Designing an antibody against a HIT domain-containing protein

The starting design is an antibody Fv directed at a HIT domain-containing protein from Alphaproteobacteria. Every structure and binding effect described here is inferred by computation, not observed in an experiment.

Target sequence: MDRRLLDVSYPVVELETAVVRLWRDFTHPGRALLIPLAEVREIHDLEAEDYFLLMAELRRLSRVLARLYQADKMNLACFGNQVPWLHWHVIPRRRDDAQWPLSVWEELPDPSPVDDEVLAEHAERLHWALLDDDGEMS

Starting design: VH: EVQLVESGGGLIQPGGSLRLSCVVSGFTFSRSNMSWIRQAPGKGLEWVSVISSLGSAKYADSVKGRFTISRDSSQNTLYLQMNSLRAEDTAVYYCARLRGQNGAWGQGTLVTVSS VL: DIQMTQSPSPLSASVGDRVTITCQASQDIGEFLNWYQQKPGKAPKLLIHDADKLEAGVPSRFSGSGSGTDFTFTISSLQPEDIATYYCQQDLDPPFTFGGGTKVEIK

Predicted starting complex, target first:
Amino acid sequence: MDRRLLDVSYPVVELETAVVRLWRDFTHPGRALLIPLAEVREIHDLEAEDYFLLMAELRRLSRVLARLYQADKMNLACFGNQVPWLHWHVIPRRRDDAQWPLSVWEELPDPSPVDDEVLAEHAERLHWALLDDDGEMS
Amino acid sequence: EVQLVESGGGLIQPGGSLRLSCVVSGFTFSRSNMSWIRQAPGKGLEWVSVISSLGSAKYADSVKGRFTISRDSSQNTLYLQMNSLRAEDTAVYYCARLRGQNGAWGQGTLVTVSS
Amino acid sequence: DIQMTQSPSPLSASVGDRVTITCQASQDIGEFLNWYQQKPGKAPKLLIHDADKLEAGVPSRFSGSGSGTDFTFTISSLQPEDIATYYCQQDLDPPFTFGGGTKVEIK
């Protein structure tokens, strides 16, 4: 896994097809990374079965984060110009956040990092919520 | 339909051990967090332990180090190993799924710890 | 650990009365609050999840409200079959703690 993704994030959980990590800067609390276990560059490089499973995990991550952080909207983004390995940003947005209605990449505010104790607390909440599939179709 | 059936309760002396089982059907056990909750006679509900779908576990301070939660997804069975039992562990023990709109509970199994 | 404080406990009321039970969390739990009904000799039954969402088949006289630290459970018109103990419970973080319970009795 690319060191640059590790440096900006805190571990949460390994799911069936991806790892989830929590963004260290709390400008947008609950911003997370979904990083496929398959080390590929593009979404079309995934085998079809892995793609469908990954999309199910992305959907679940989005739903859980929206609930935990009372999001008004979820932003999902997949770029790769700096870090070429496939990964998603999954970002809870609120109408009162610092950058609404702009994307989080526009007009960057001063950093708002939090210490490891706060990261651990939020990661634990996300970990337990992601592993309880009580709201999905059977 | 959802069913949770506990077993393994009984009368035991202080310091003894019991293993509770909970057989589950009617939902995807392998993708659910599962809890044990207990209720002493005439008292309120006390959360005891939870195990995630991936096997990570948490315990109430009152049982930490003495009780072990585990699961066998191939048999849809949740377990609680109770060691070094004390009189204050006397309770009905419920198996439950607590998260969200599909909270479901078994009928409980009685554990009595008495000399 | 998140502590849950319920009041009143116990409570006596007449058939047809509006009954209100409050629950206070020791820290912000958002809307991660459930309400359970337990009748004597029975397992608890989930009535309300996510603070205000009624479970299927639960009569509309039951309702919940609140967010953050302060939550309210209401029976709009108490019926004889509503004699039970009611518990709040947070499901944000383990330990998934319960309130102390409110035993509702009819005069």
């Amino acid at each position: 896994m690319d060191r640059r993704l590790l440096d900006v994030s805190y571990p949460v959980v390994e799911l069936e097809t991806a790892v989830v990590r929590l963004w260290r800067d709390f400008t947008h609390p609950g911003r997370a990374l979904l990083i496929p276990l398959a080390e590929v560059r593009e979404i079309h490089d995934l085998e079809a079965e892995d793609y469908f499973l990954l999309m199910a995990e992305l959907r679940r991550l989005s739903r859980v984060l929206a609930r935990l952080y009372q999001a008004d909207k979820m932003n999902l983004a997949c770029f790769g110009n700096q870090v070429p390995w496939l990964h998603w940003h999954v970002i809870p947005r609120r109408r009162d956040d610092a950058q609404w209605p702009l994307s989080v990449w526009e007009e960057l505010p001063d950093p708002s990092p939090v210490d490891d104790e706060v990261l651990a607390e939020h990661a634990e909440r996300l970990h337990w919520a992601l592993l309880d599939d009580d709201g999905e179709m059977s | 339909e959802v069913q949770l059936v506990e077993s393994g309760g009984g009368l035991i002396q202080p310091g003894g051990s019991l293993r509770l089982s909970c057989v589950v059907s009617g939902f995807t056990f392998s993708r659910s967090n599962m809890s044990w909750i207990r209720q002493a006679p005439g008292k309120g509900l006390e959360w005891v332990s939870v195990i995630s779908s991936l096997g990570s576990a948490k315990y109430a301070d009152s049982v930490k180090g003495r009780f072990t939660i585990s699961r066998d997804s191939s048999q849809n069975t949740l377990y609680l190993q109770m060691n070094s039992l004390r009189a204050e562990d006397t309770a009905v023990y419920y198996c439950a799924r607590l998260r969200g709109q599909n909270g479901a509970w078994g009928q409980g199994t009685l554990v009595t710890v008495s000399s | 650990d998140i502590q849950m404080t319920q009041s009143p406990s116990p409570l006596s009321a007449s058939v047809g009365d509006r009954v209100t039970i409050t629950c206070q969390a020791s820290q912000d739990i958002g809307e991660f609050l459930n309400w359970y009904q337990q009748k004597p000799g029975k397992a608890p039954k989930l009535l309300i999840h996510d603070a205000d969402k009624l479970e299927a088949g639960v009569p509309s006289r039951f309702s919940g409200s609140g967010s953050g630290t302060d939550f309210t459970f209401t029976i709009s018109s108490l019926q004889p079959e509503d004699i039970a103990t009611y518990y709040c419970q947070q499901d944000l973080d383990p330990p998934f703690t319960f309130g102390g319970g409110t035993k509702v009795e009819i005069k």

Antibody residues are marked HC (heavy chain) or LC (light chain) and numbered sequentially along each chain. Residues without a prefix belong to the target.

The Fv sits across a target helix and the acidic loop that follows it. HC N33, V50, S52 and K58 and LC P94 surround W128, while HC L54 lies against L131. HC R31 forms a salt bridge with D133 in the loop, and LC D50 and D91 pair with R67 on another helix. Each round is compared with the parent sequence, the best design up to that point.

What happens with three HC substitutions, S to N at position 32, L to F at position 54 and N to Q at position 102? They are predicted to weaken binding greatly. In the parent, HC L54 rests on L131, HC S32 grazes L131 and D132, and HC N102 has no lasting contact. The variant cannot be placed reliably on the target, so crowding near L131 is only a guess.

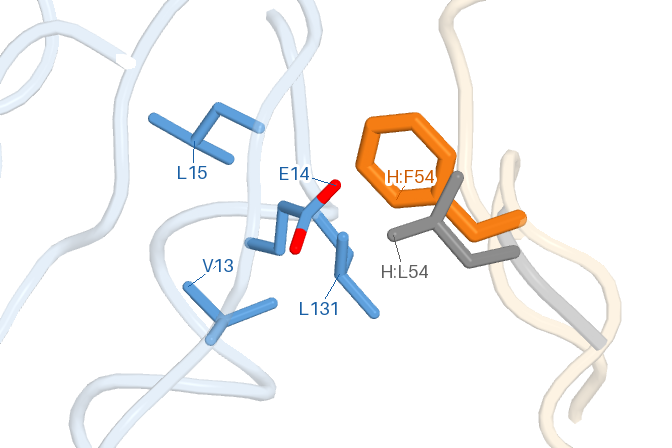
HC L to F at position 54 near target E14 and L131, with the old side chain gray, the new one orange and target residues blue. Each close-up shows one of several predicted models, with close polar atoms joined by dashes; only those that persist from model to model count as bonds in the text.

How about S to T at HC position 56 with L to K at LC position 92? The pair is predicted to impair binding severely. HC S56 donates or accepts a hydrogen bond at H127, and LC L92 lies along R125. No dependable structure emerges for the variant, though a lysine beside that arginine could bring repulsion.

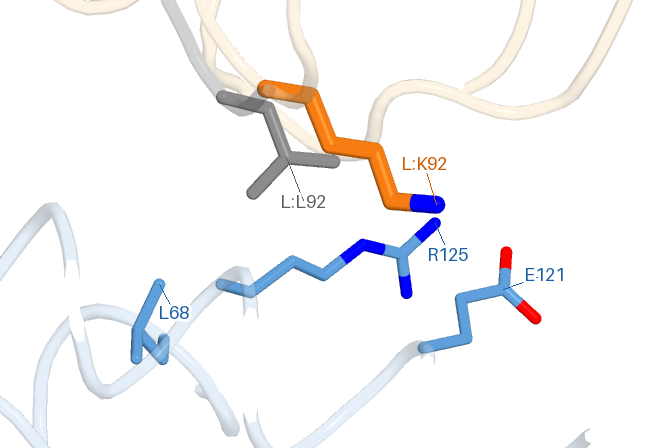
LC L to K at position 92, overlaid on the earlier pose, with target L68, E121 and R125.

What do S to Y at HC position 56 and K to W at HC position 58 do? Binding is predicted to weaken sharply. The old residues supply a hydrogen bond to H127, a salt bridge to E124 and contact with W128. Where the rings would sit is uncertain, but tryptophan cannot replace the lysine's charge.

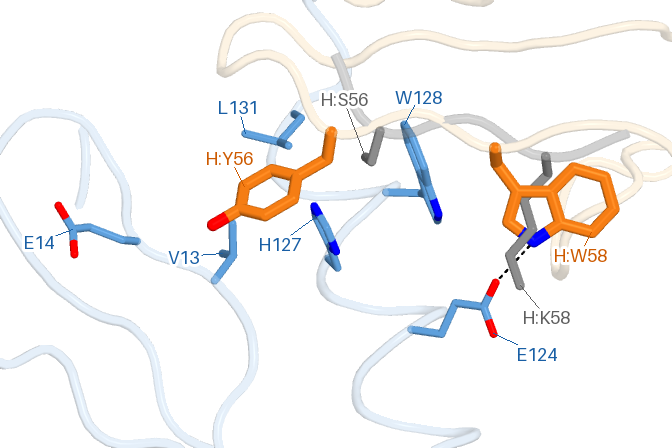
HC S to Y at position 56 and K to W at position 58, with target E124, H127 and W128.

Suppose the LC takes E to K at position 31, F to V at position 32 and D to K at position 93? This is predicted to improve binding greatly. LC D93 pairs with R125 but sits close to the like-charged E121, whereas LC K93 forms a salt bridge with E121. LC K31 lies more fully against Q70. LC V32 keeps the contact with L68 and gives up R67, against which LC D50 now settles. Turning repulsion into attraction is a plausible cause, although the three effects cannot be separated. All three enter the parent sequence.

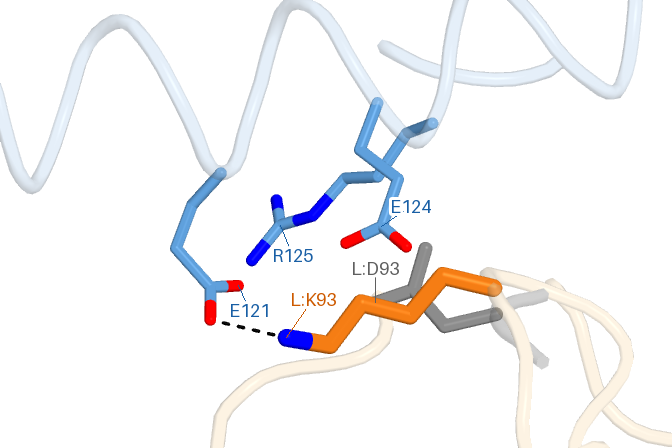
LC D to K at position 93, with target E121, E124 and R125.

What follows from Q to A at HC position 101, with V to F at LC position 32 and P to A at LC position 94? The prediction is much weaker binding. HC Q101 has no regular partner, but LC V32 meets L68 and LC P94 meets W128. The variant's placement is unresolved, so restoring the phenylalanine cannot be blamed apart from losing the proline.

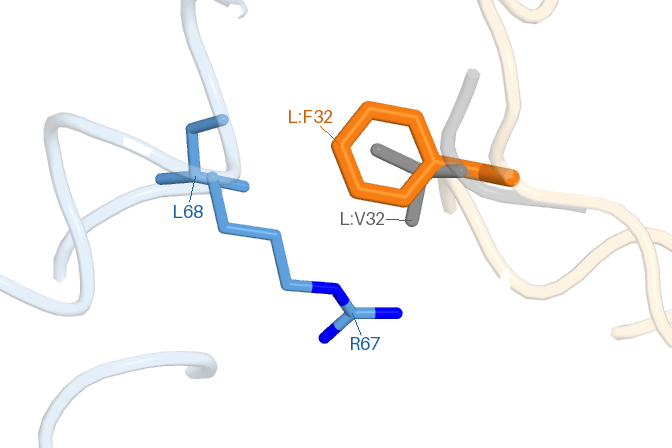
LC V to F at position 32, with target R67 and L68.

Now, what of S to K at HC position 52, R to S at HC position 97 and V to T at LC position 32? Together they are predicted to impair binding heavily. In the parent, HC S52 nestles against W128 and L131, HC R97 pairs with D132 and bonds to the D133 backbone, and LC V32 touches L68. No trustworthy complex results; a long lysine in a snug site and a lost charge pair are both possible reasons.

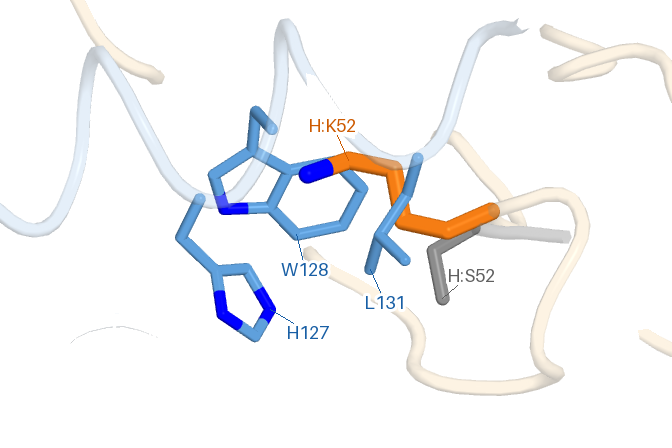
HC S to K at position 52, superimposed on the earlier pose, with target H127, W128 and L131.

Where do S to A at HC position 32 and S to E at HC position 56 lead? They are predicted to strengthen binding. HC A32 skims L131 and D132 just as serine does. HC S56 only brushes H127 and W128 in this parent, while the longer glutamate hydrogen-bonds to H127 and rests on W128, making it the likelier contributor. Elsewhere, HC R99 gains a bond to the A129 backbone, HC N33 loses packing against W128, and E124 switches partners from HC K58 to LC K93. Both substitutions are carried forward.

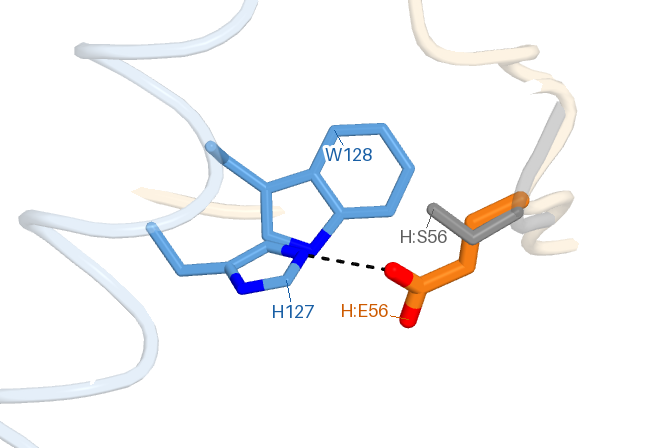
HC S to E at position 56, with target H127 and W128.

What comes of T to N at HC position 28 and L to K at HC position 54? Predicted binding is essentially unchanged. Neither residue at HC position 28 holds onto the target. HC K54 still lies on L131, presumably through its carbon stem, and adds a hydrogen bond to the E14 backbone. That gain may be offset as HC N33 loses L131, HC R99 loses A129 and LC K93 loses its E124 salt bridge. The parent sequence stays.

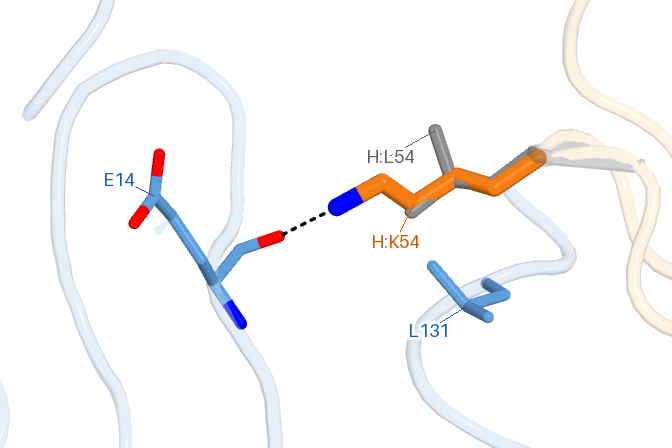
HC L to K at position 54, with target E14 and L131.

And S to R at HC position 53 with L to I at LC position 92? This combination is predicted to weaken binding. HC R53 keeps serine's bond to the L131 backbone and adds the L130 backbone and a salt bridge to E16, but approaches the positive R60. LC I92 retains R125 and reaches L68, and the LC D28 backbone bonds to R125. Meanwhile HC N33 loses its hydrogen bonds to W128 and D132, and HC R99 its bond to A129. New contacts at the edge seem not to repay losses at the centre.

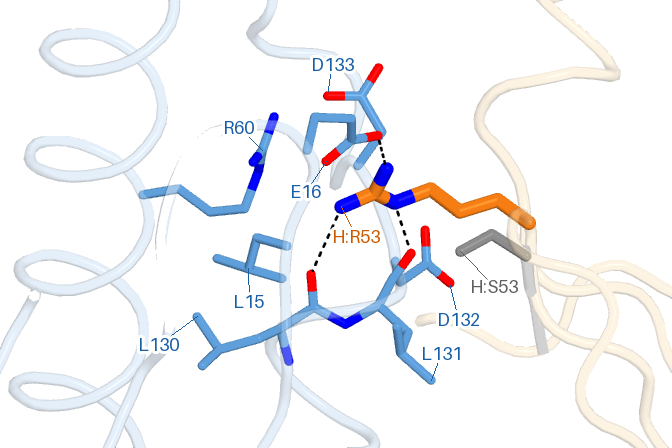
HC S to R at position 53, with target E16, R60, L130 and L131.

How does the design fare with S to D at HC position 52 and K to D at LC position 93? Binding is predicted to weaken substantially. LC D93 still touches R125 but forfeits lysine's salt bridges to E121 and E124. HC D52 stays against W128 and L131 and bonds to H127, while HC E56 loses H127 and HC S53 loses L131. New salt bridges from HC K58 to E124 and HC R99 to D132 apparently do not compensate. This agrees with the earlier case for lysine at LC position 93, though again it does not change alone.

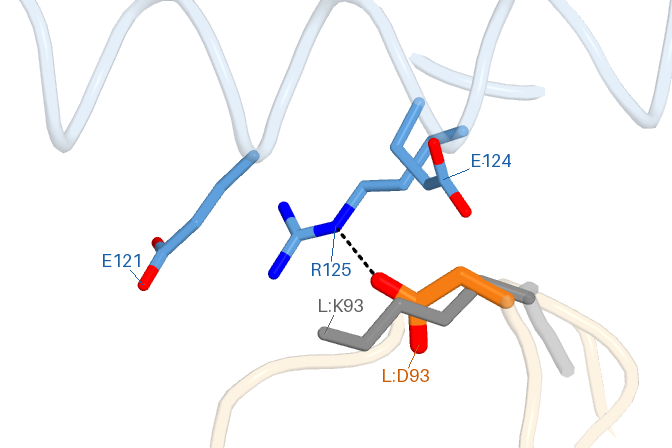
LC K to D at position 93, with target E121, E124 and R125.

What if the HC takes R to I at position 31 and N to L at position 102? The change is predicted to impair binding greatly. In this parent, HC R31 pairs with E16 and D133, and HC N102 touches D134. The variant has no reliable arrangement to inspect, but hydrocarbon side chains would offer little to these carboxylates.

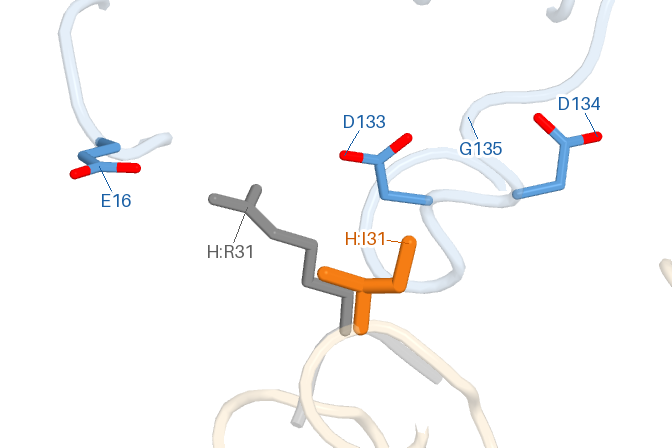
HC R to I at position 31, laid over the earlier pose, with target E16, D133 and D134.

What about N to R at HC position 102, with D to E at LC position 91 and L to I at LC position 92? These are predicted to improve binding. HC R102 keeps the contact with D134 and adds a hydrogen bond to its backbone, placing positive charge by the acidic loop. LC E91 preserves the R67 salt bridge, and LC I92 remains on R125. HC K58 regains E124, and the LC D28 backbone bonds to R125, as in the earlier round with this isoleucine. The credit cannot be divided, and all three join the parent sequence.

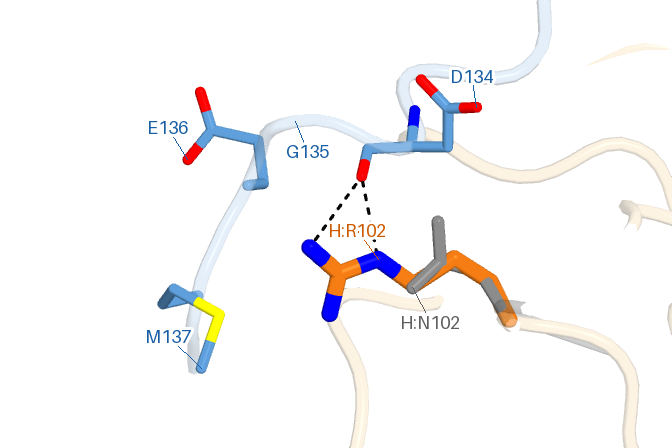
HC N to R at position 102, with target residues D134 through M137.

What is the effect of G to Y at HC position 100, I to W at LC position 92 and P to L at LC position 94? They are predicted to weaken binding drastically. The parent's HC G100 just reaches R67, LC I92 lies on R125, and LC P94 on W128. The variant's position is indeterminate. Added bulk may be responsible, or replacing glycine and proline may reshape the loops.

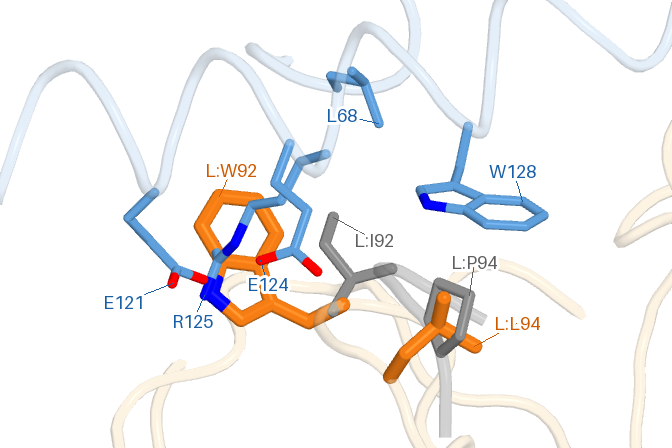
LC I to W at position 92 and P to L at position 94, overlaid on the earlier pose, with target R125 and W128.

What would T to Q at position 28, A to K at position 32 and R to L at position 97 do in the HC? They are predicted to impair binding. HC position 28 remains unengaged. HC K32, unlike alanine, forms salt bridges with D132 and D134, but HC L97 abandons arginine's hold on D132 and D133. The HC K58 salt bridge and the bonds from HC R99 to A129 and HC R102 to D134 also disappear, and LC E91 ends up near the like-charged D132. Where a positive charge sits appears to matter.

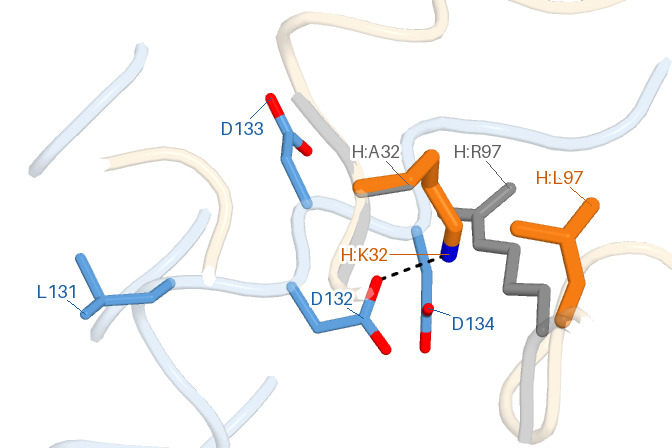
HC A to K at position 32 and R to L at position 97, with target D132, D133 and D134.

How do T to V at HC position 28, G to I at HC position 100 and P to T at LC position 94 compare? Binding is predicted to become far weaker. HC position 28 again finds no partner, and HC position 100 trades a faint contact with R67 for one with M137. LC T94 leaves W128 and merely skims E124. HC N33, R97 and R99 lose contacts with L131, D133 and A129, respectively, suggesting that the interface loosens well beyond the substituted sites.

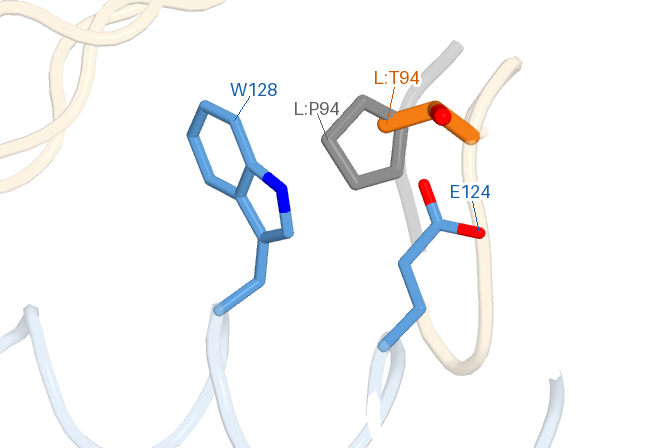
LC P to T at position 94, with target E124 and W128.

What happens when the HC receives A to P at position 32, K to N at position 58 and R to Y at position 102? The set is predicted to impair binding markedly. HC N58 stays on W128 but has no charge for E124, and HC Y102 loses the hydrogen bond and most of the contact with D134. HC P32, like alanine, hardly meets the target, yet its neighbours HC R31 and N33 lose the D133 salt bridge and the L131 contact, perhaps because proline constrains the backbone. HC S52 also slips off W128.

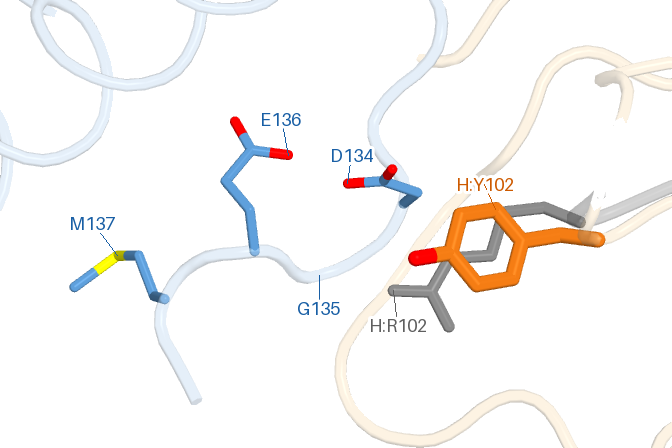
HC R to Y at position 102, with target residues D134 through M137.

And what of G to Y at HC position 100, with I to Y at LC position 29 and E to R at LC position 91? They are predicted to weaken binding greatly. HC Y100 makes much broader contact than glycine, touching R67, D132 and D133, while LC position 29 still only grazes R125. LC R91 pairs with D132 in place of glutamate's salt bridge to R67. Other bonds form along the acidic loop, but HC R31 loses its bonds to D133 and HC N33 its bond to W128. The new contacts seem to displace more valuable ones.

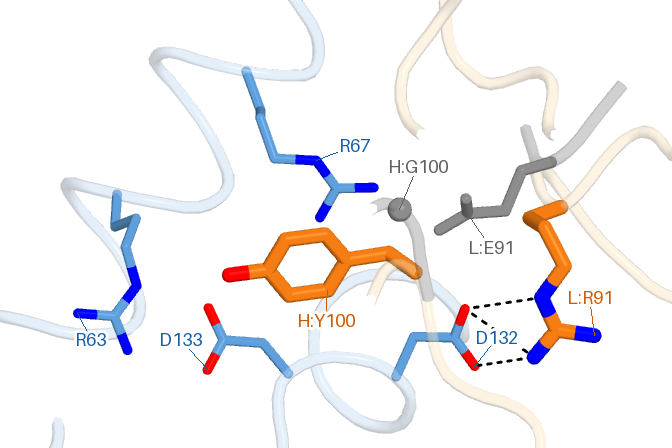
HC G to Y at position 100 and LC E to R at position 91, with target R67, D132 and D133.

The best design overall comes from the twelfth round. Relative to the start, it carries HC A32, E56 and R102 and LC K31, V32, E91, I92 and K93. Its modelled interface is confident, and it is predicted to bind far more strongly than the starting design.

Final design: VH: EVQLVESGGGLIQPGGSLRLSCVVSGFTFSRANMSWIRQAPGKGLEWVSVISSLGEAKYADSVKGRFTISRDSSQNTLYLQMNSLRAEDTAVYYCARLRGQRGAWGQGTLVTVSS VL: DIQMTQSPSPLSASVGDRVTITCQASQDIGKVLNWYQQKPGKAPKLLIHDADKLEAGVPSRFSGSGSGTDFTFTISSLQPEDIATYYCQQEIKPPFTFGGGTKVEIK

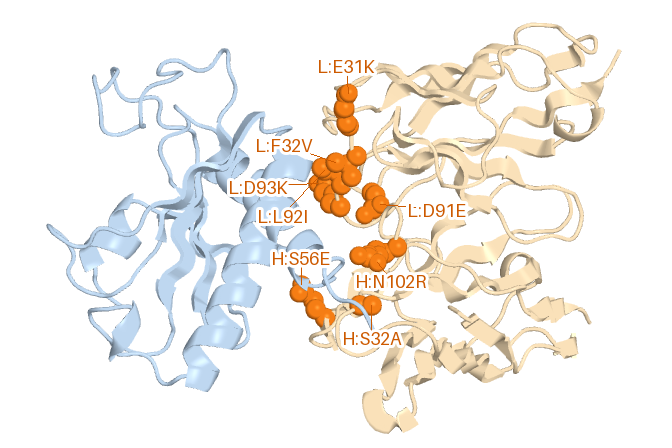
The whole final complex, with the target pale blue, the antibody pale orange and side chains that differ from the start as orange spheres.

So what does this target want? The predictions favor a close fit around W128 and L131, from compact residues at HC N33, V50, S52 and S53 and LC P94, with a carbon-rich side chain at HC position 54. Around that centre, they favor matched charges: arginines at HC positions 31, 97, 99 and 102 for the D132 to D134 loop, lysines at HC position 58 and LC position 93 for E124 and E121, and acids at LC positions 50 and 91 for R67. Glutamate at HC position 56 suits H127, and leucine or isoleucine at LC position 92 suits the stem of R125.

The predictions disfavor introducing large aromatic rings, placing an acid beside E121, stripping the arginines from around the acidic loop, and replacing HC G100 or LC P94. Because every round combines substitutions, these are patterns rather than isolated effects. They suggest that a new contact is most useful when the existing hold on W128, L131 and the acidic loop survives it.